Side-chain changes in an antibody Fv designed against BolA

A tyrosine on a helix of the target, the BolA protein from Pseudomonadota, lay where loops from both chains of the starting antibody Fv met. Around it were helical arginines and a strand bearing acidic side chains. All structures and outcomes described here came from computation, and none was measured experimentally.

Target sequence: MNKHLDTKNKIEQILLTWGATKVTVTDNSHLHVGHEGAKSGGGHFAVWVQSPEFNGLSRIKSHRLVYQQLNQLFTSGAIHALEVDATS

Starting design: VH: QVQLVQSGAEVKKPGASVKVSCKASGYTFTNSLVNWMRQAPGQGLEWMGWILPDDGEITYADKFQGRVTFTLDTSISTAYMELSRLRSDDTAVYYCARANLKIFSPDNIKWGQGTLVTVSS VL: DVVMTQSPLSLPVTLGQPASISCRSSQSLQEGNGLTFLHWYLQKPGQSPQLLIYLVSLLGWGVPDRFSGSGSGTDFTLKISRVEAEDVGVYYCMQDLDGRYTFGQGTKLEIK

Here is the predicted structure of the unmutated complex.
Amino acid sequence: MNKHLDTKNKIEQILLTWGATKVTVTDNSHLHVGHEGAKSGGGHFAVWVQSPEFNGLSRIKSHRLVYQQLNQLFTSGAIHALEVDATS
Amino acid sequence: QVQLVQSGAEVKKPGASVKVSCKASGYTFTNSLVNWMRQAPGQGLEWMGWILPDDGEITYADKFQGRVTFTLDTSISTAYMELSRLRSDDTAVYYCARANLKIFSPDNIKWGQGTLVTVSS
Amino acid sequence: DVVMTQSPLSLPVTLGQPASISCRSSQSLQEGNGLTFLHWYLQKPGQSPQLLIYLVSLLGWGVPDRFSGSGSGTDFTLKISRVEAEDVGVYYCMQDLDGRYTFGQGTKLEIK
């Protein structure tokens, strides 16, 4: 299985399990080939996520809440870069 | 290539105000925080606050609350920091820096070249 | 606000030798069981600061792997396995927990 496809599916699963109402994950790793792919093998992802958990949170806190859910994927190196669009 | 180009050095008298500009290029201006920092001669870095160009959300560091104002001109991708009621201990190099809210990666943190503001009588 | 304390403040090092810089925060920089918002910057003479390490241990773009970061909670360390002449400058730890930044006092690294 493609390593980045597995990571993409994990991102979706983690966020939906956490309580997101809608999640869209895009693998943008091929747009960054030649950067960090030679060293880490981690992917570049974009996430659009909708959740009532963002109600009343600033943009910074909303984005950090998403990052927090994906902590293990960052520390394992599965995610090298993450773009987040968080809406309530 | 992300670039932040700041306005030139300024000399001010105590009690005046200064407005430093920070023109951004190489990224979508509305996707990133613009941070403001300063560094007095021979001293460390001090955070002044940030503004998010997307919706104009601002946070000021407590020390500067009431004296600093952040504004934007999104049509030219430029952020401004104005510091009022200047004192001699406001003499410092002032920096803007981009921190991308939407991309958490090492490529998303970039500092401007700095603007020296000298406050002297 | 979170207070960041670095030691040493002055670090003379022989070329080719290792160097180590400590940073301590007044409160945990870990958000729950999530990420730890601790970063390191290098300000070379006459330049603006540049990112060296982010999220405790992740190298910034183009940063050589002789740099490493470690730590957790309130105690963090930057290491250089072999100091080179281009490493001269002032090193800052910085936290951005809750989006409010504070810097350590800086550690000036010099070749002796």
């Amino acid at each position: 299985m493609n390593k980045h496809l597995d990571t993409k599916n994990k991102i979706e699963q983690i966020l939906l399990t956490w309580g997101a109402t809608k999640v869209t994950v895009t693998d943008n790793s091929h747009l960054h080939v030649g950067h960090e792919g030679a060293k880490s093998g981690g992917g570049h992802f974009a996430v659009w996520v909708q959740s009532p958990e963002f109600n009343g949170l600033s943009r910074i806190k909303s984005h950090r809440l998403v990052y927090q859910q994906l902590n293990q994927l960052f520390t394992s190196g599965a995610i090298h870069a993450l773009e987040v669009d968080a809406t309530s | 290539q992300v670039q932040l180009v700041q306005s030139g050095a300024e000399v001010k008298k105590p009690g005046a105000s200064v407005k430093v500009s920070c023109k951004a290029s190489g990224y979508t201006f509305t996707n990133s925080l613009v941070n403001w920092m300063r560094q007095a001669p021979g001293q460390g870095l001090e955070w002044m606050g940030w503004i998010l160009p997307d919706d104009g959300e601002i946070t000021y560091a407590d020390k500067f609350q009431g004296r600093v104002t952040f504004t934007l001109d999104t049509s030219i991708s430029t952020a401004y920091m104005e510091l009022s009621r200047l004192r001699s201990d406001d003499t410092a190099v002032y920096y803007c820096a981009r921190a991308n809210l939407k991309i958490f990666s090492p490529d998303n943190i970039k500092w401007g070249q700095g603007t020296l503001v000298t406050v002297s009588s | 606000d979170v207070v960041m304390t670095q030691s040493p403040l002055s670090l003379p090092v022989t070329l080719g030798q290792p160097a180590s810089i400590s940073c301590r925060s007044s409160q945990s920089l870990q958000e729950g069981n999530g990420l730890t918002f601790l970063h390191w910057y290098l300000q070379k003479p006459g330049q603006s600061p540049q990112l060296l390490i982010y999220l405790v241990s992740l190298l910034g773009w183009g940063v050589p792997d002789r740099f490493s970061g470690s730590g957790s909670g309130t105690d963090f360390t930057l290491k250089i396995s072999r100091v080179e002449a281009e490493d001269v400058g002032v090193y800052y730890c910085m936290q951005d927990l809750d989006g409010r930044y504070t810097f350590g006092q800086g550690t000036k690294l010099e070749i002796k």

HC and LC mark the antibody's heavy and light chains, and residues without a chain label belong to the target. Numbering runs sequentially along each chain.

In the starting model, CDR-H3 paired with the target strand through backbone hydrogen bonds, HC Lys102 with Val84 and HC Phe104 with Leu82. HC Phe104 and LC Leu35 both rested on the tyrosine, Tyr67. Salt bridges joined HC Asp54 to Arg59, HC Lys102 to Asp85 and LC Asp96 to Arg64.

The first mutant combined HC Leu33 to Tyr in CDR-H1 with HC Leu101 to Ser in CDR-H3, and predicted binding was essentially unchanged. The tyrosine lay against Ile60 as the leucine had. The serine kept the backbone hydrogen bond to His63 but gave up packing against Arg59 and Ile60, a loss perhaps offset by HC Phe104 reaching Phe74. The starting design remained the running best.

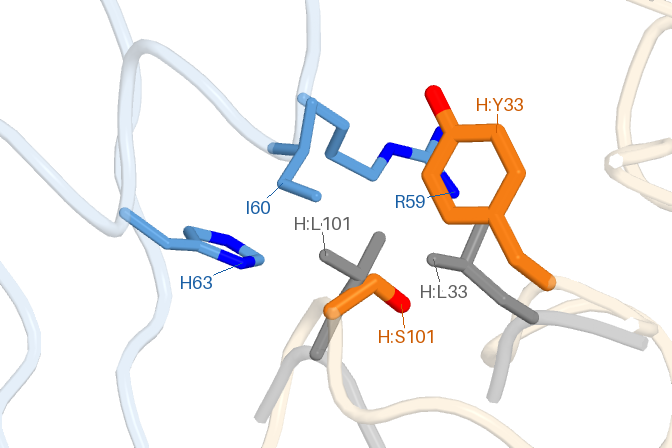
HC Leu101 to Ser and HC Leu33 to Tyr near Arg59, Ile60 and His63, with old side chains gray, new ones orange and target residues blue. Dashes in these pictures mark polar contacts in a single prediction; the text follows the consensus of the predictions, so the two can differ.

HC Asp54 to Ser in CDR-H2, with LC Gly99 to Tyr in CDR-L3, was expected neither to help nor to hurt, and was set aside. The aspartate had paired with Arg59, while the glycine had only grazed Ile60 and Arg64. The mutant could not be placed reliably, so the salt bridge was not shown to be dispensable.

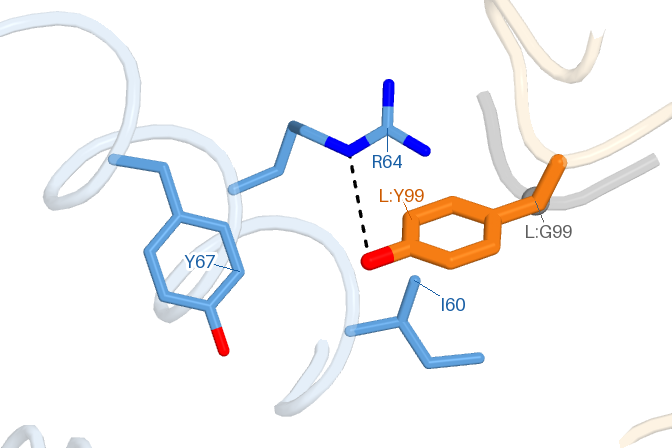
LC Gly99 to Tyr beside target Ile60, Arg64 and Tyr67.

LC Leu35 to Met and LC Phe37 to Trp, both in CDR-L1, were together predicted to boost binding. The methionine kept the leucine's contacts with Tyr67, Asn71 and Phe74 and added Gln68, while the tryptophan took over the packing against Arg64. A flexible side chain and a broader ring may have fitted the helical surface better, although some contacts elsewhere were lost. This mutant became the running best.

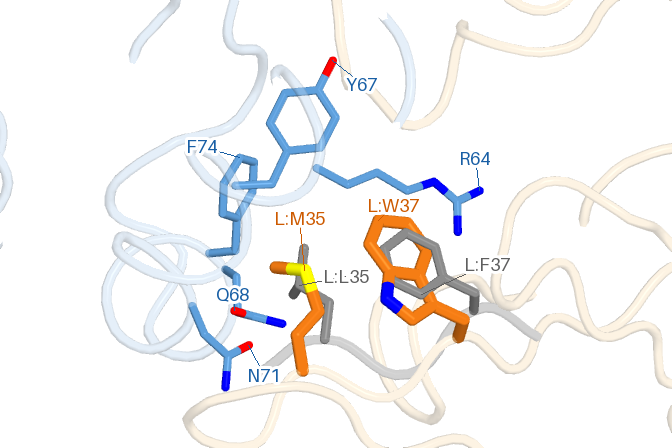
LC Leu35 to Met and LC Phe37 to Trp with target Arg64, Tyr67, Gln68, Asn71 and Phe74.

With HC Phe104 to Met and the CDR-L1 change LC Glu31 to Gln, the modelled interaction held steady. Methionine preserved the packing against Tyr67 and Phe74 and the backbone bond to Leu82, suggesting that an aromatic ring was not required. The glutamine added a hydrogen bond to Gln68, but neither change was kept.

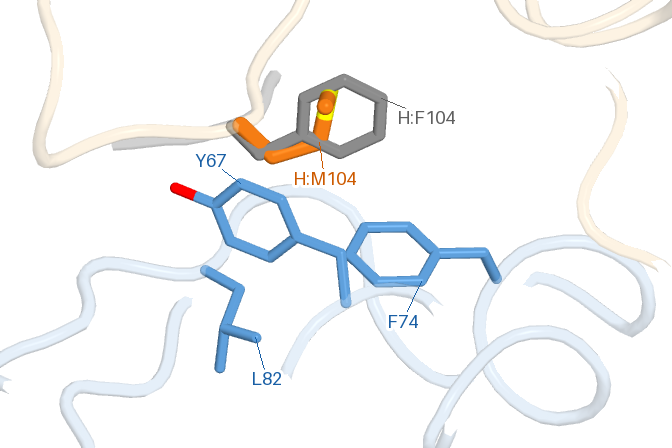
HC Phe104 to Met among target Tyr67, Phe74 and Leu82.

A mutant carrying HC Trp50 to Phe, LC Glu31 to Asp and LC Asp96 to Gly was expected to hurt binding. The original residues had contacted Ile60, Gln68 and Arg64, respectively. Removing the charge that paired with Arg64 was a plausible cause, but the mutant's placement was uncertain and the changes were not separated.

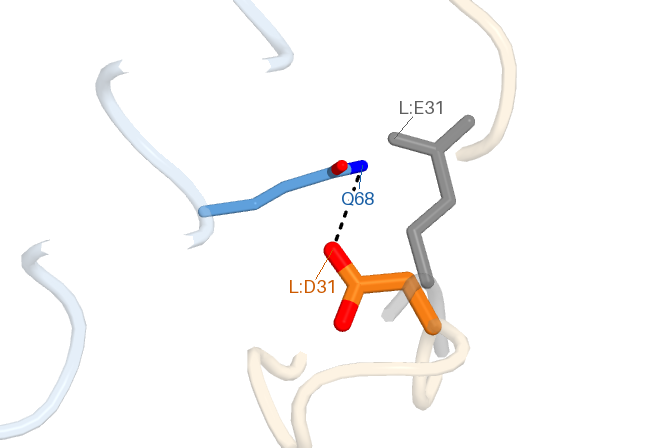
LC Glu31 to Asp next to target Gln68.

HC Leu52 to Trp in CDR-H2 and LC Asp96 to Lys in CDR-L3 made the modelled interaction much weaker. No dependable structure emerged. The lysine put a positive charge where aspartate had bridged to Arg64, probably causing repulsion, and the tryptophan added bulk where leucine had just brushed Arg59.

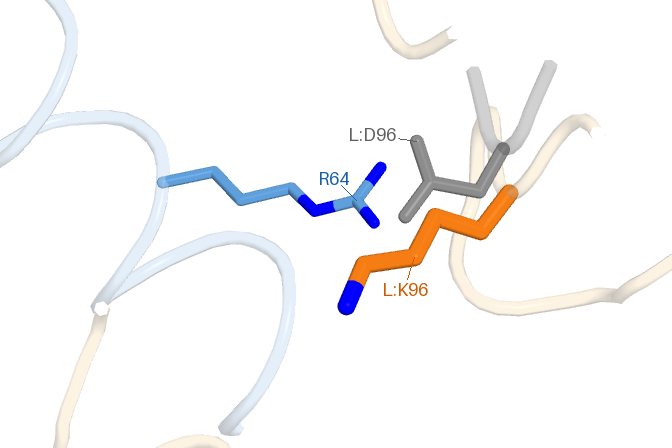
LC Asp96 to Lys next to target Arg64.

LC Tyr54 to Thr in the framework, together with LC Gly99 to Asp, left predicted binding about level. The threonine lost a faint contact with His80, and the aspartate formed salt bridges with Lys61 and Arg64. Such pairs can cost as much in lost hydration as they return, which may explain the lack of gain. The running best was unchanged.

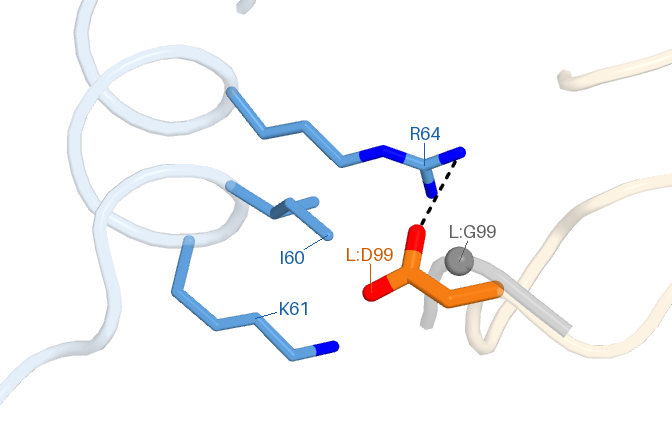
LC Gly99 to Asp with target Ile60, Lys61 and Arg64.

Changing HC Leu101 to Ile and LC Met35 to Arg was predicted to diminish binding sharply. The leucine had rested on Arg59 and Ile60, and the methionine on the patch around Tyr67 and Phe74. Without a trustworthy model, the cause could only be inferred: a charge on a largely nonpolar patch, or branching close to the CDR-H3 backbone.

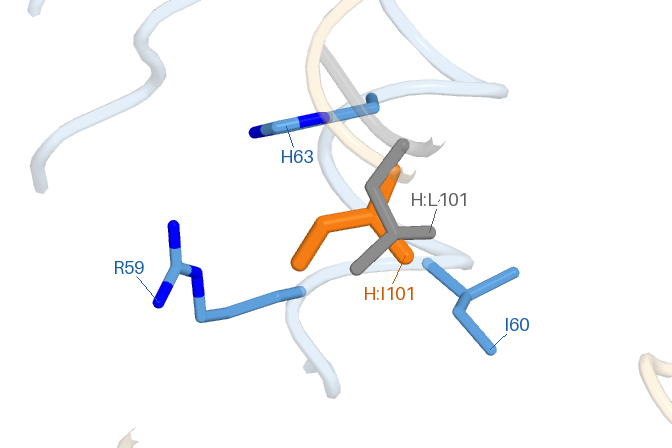
HC Leu101 to Ile near target Arg59, Ile60 and His63.

LC Trp37 to Gln, paired with LC Trp61 to Met in CDR-L2, weakened the modelled interaction. The former tryptophan had covered Arg64, and the latter His35 and His80. Both replacements lacked a flat ring to lay against these side chains, a possible explanation that the poorly defined complex could not confirm.

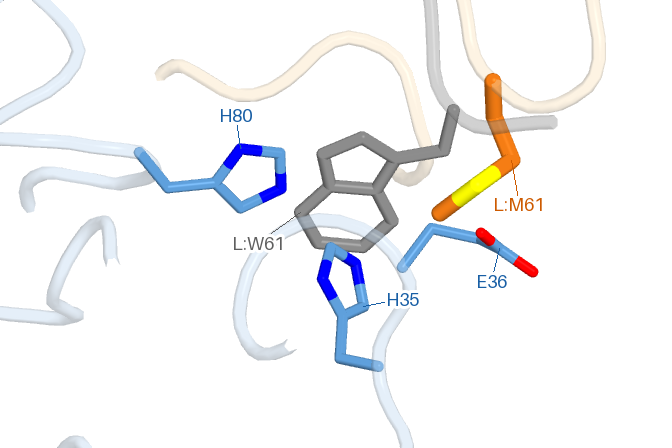
LC Trp61 to Met near target His35, Glu36 and His80.

LC Met35 to Tyr and LC Trp61 to Asn were also expected to hurt, and again the binding geometry was unresolved. A rigid tyrosine may have fitted less well around Tyr67 and Asn71, or the small, polar asparagine may have failed to cover the target histidines.

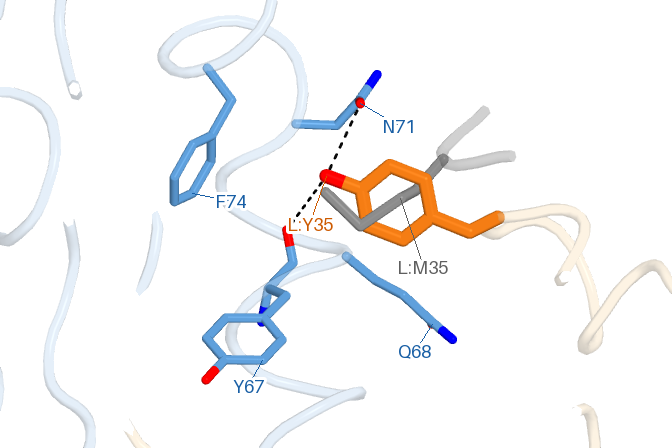
LC Met35 to Tyr with target Tyr67, Gln68, Asn71 and Phe74.

The combination of HC Leu33 to Asn, HC Phe104 to Leu and LC Leu97 to Gln was predicted to boost binding greatly. HC Leu104 retained the contacts with Tyr67, Phe74 and Leu82, and both it and HC Lys102 gained backbone hydrogen bonds to Tyr67. LC Trp37 also reached Tyr67, and the backbone of LC Asn33 bonded to Asn71. HC Asn33 let go of Ile60, while LC Gln97 in CDR-L3 stayed at the fringe of Arg64. The smaller leucine may have let CDR-H3 settle closer to Tyr67, although no change was tested alone. All three were carried forward in the running best.

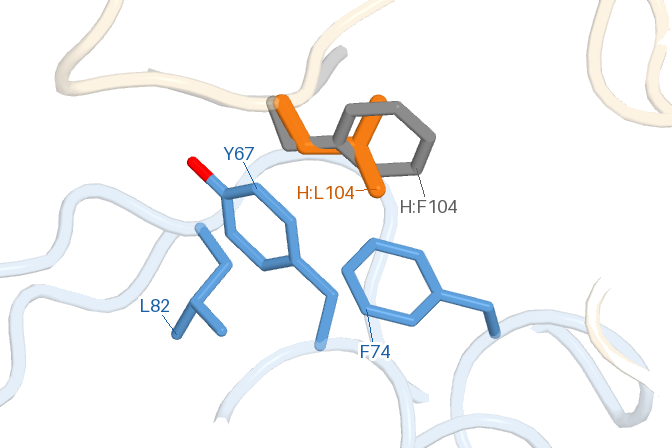
HC Phe104 to Leu among target Tyr67, Phe74 and Leu82.

After LC Gly32 to Ala and LC Trp37 to Tyr in CDR-L1, the modelled interaction got weaker. The alanine packed against Gln68, and the tyrosine still touched Arg64 and Tyr67. However, hydrogen bonds from HC Lys102 to Tyr67 and from LC Glu31 to Gln68 disappeared, perhaps outweighing a new salt bridge between LC Asp98 and Arg64.

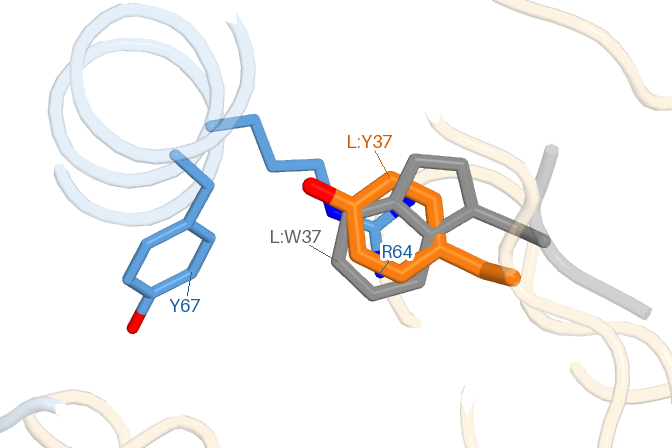
LC Trp37 to Tyr beside target Arg64 and Tyr67.

LC Glu31 to Asp with LC Trp61 to Tyr was expected to hurt substantially. The aspartate maintained the hydrogen bond to Gln68. The tryptophan had spread across His35, Glu36, Gly37 and His44, whereas the tyrosine met only Glu36 and His80, so reduced coverage there seemed the likelier cause.

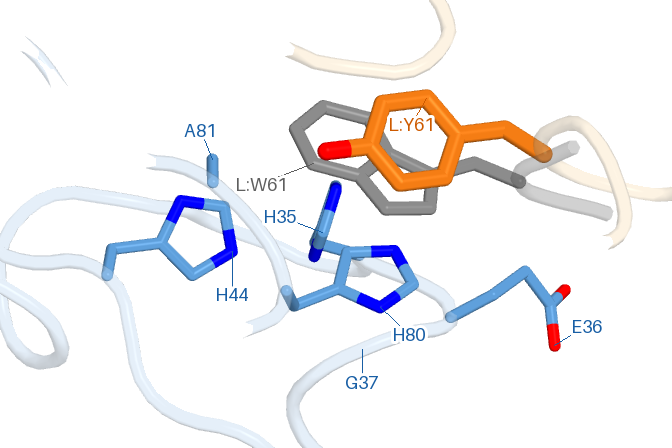
LC Trp61 to Tyr with target His35, Glu36, Gly37, His44, His80 and Ala81.

The mutant with LC Tyr54 to Pro and LC Asp98 to Gly was predicted to diminish binding markedly. Glycine removed a CDR-L3 salt bridge to Lys61, and proline lost the marginal contact with His80. The CDR-H3 backbone bonds to Tyr67 also vanished, suggesting that altered backbone geometry had spread to a neighbouring loop.

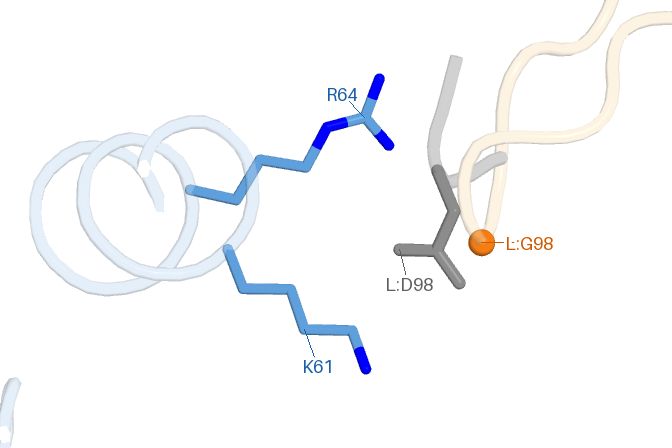
LC Asp98 to Gly near target Lys61 and Arg64.

HC Leu52 to Asp, with LC Arg100 to Pro in CDR-L3, strengthened the modelled interaction, and both changes were kept. Where the leucine had made no stable contact, the aspartate formed a salt bridge with Arg59. That arginine also gained a backbone hydrogen bond from HC Thr30 and packing from HC Asp54 and HC Leu101, although LC Glu31 lost its bond to Gln68 and LC Trp37 left Tyr67. Enclosing Arg59 was the apparent advantage, but the proline, which like its predecessor had no steady target contact, could have contributed indirectly.

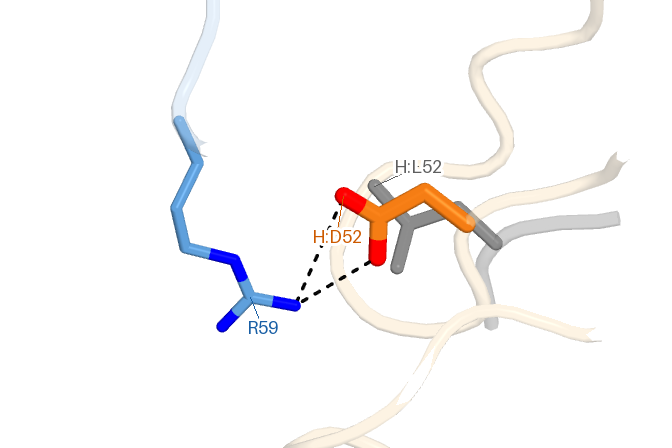
HC Leu52 to Asp next to target Arg59.

This mutant was the best design overall and was predicted to bind far better than the start, with moderate confidence in its modelled interface. It carried HC Leu33 to Asn, HC Leu52 to Asp, HC Phe104 to Leu, LC Leu35 to Met, LC Phe37 to Trp, LC Leu97 to Gln and LC Arg100 to Pro.

Final design: VH: QVQLVQSGAEVKKPGASVKVSCKASGYTFTNSNVNWMRQAPGQGLEWMGWIDPDDGEITYADKFQGRVTFTLDTSISTAYMELSRLRSDDTAVYYCARANLKILSPDNIKWGQGTLVTVSS VL: DVVMTQSPLSLPVTLGQPASISCRSSQSLQEGNGMTWLHWYLQKPGQSPQLLIYLVSLLGWGVPDRFSGSGSGTDFTLKISRVEAEDVGVYYCMQDQDGPYTFGQGTKLEIK

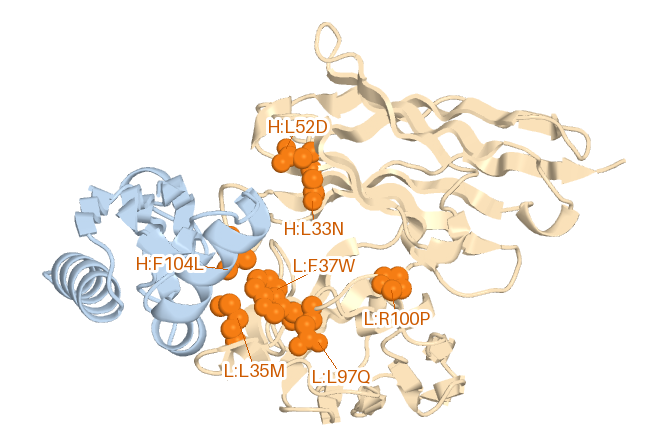
The whole final complex, with the target pale blue, the binder pale orange and side chains that differ from the start as orange spheres.

Overall, the predictions favored a CDR-H3 that paired its backbone with Leu82 and Val84, offered HC Lys102 to Glu83 and Asp85, and placed leucines at HC 101 against Ile60 and at HC 104 against Tyr67 and Phe74. They favored acidic side chains facing the arginines, at HC 52 and HC 54 for Arg59 and at LC 96 for Arg64, although an extra salt bridge did not always bring a gain. A flexible nonpolar residue suited LC 35, and tryptophan suited LC 37 and LC 61, though the latter was not among the final model's contacts. With the caution that changes always came in groups, the predictions argued against removing or reversing the charge at LC 96, putting arginine or tyrosine at LC 35, shrinking either tryptophan, or combining proline at LC 54 with glycine at LC 98.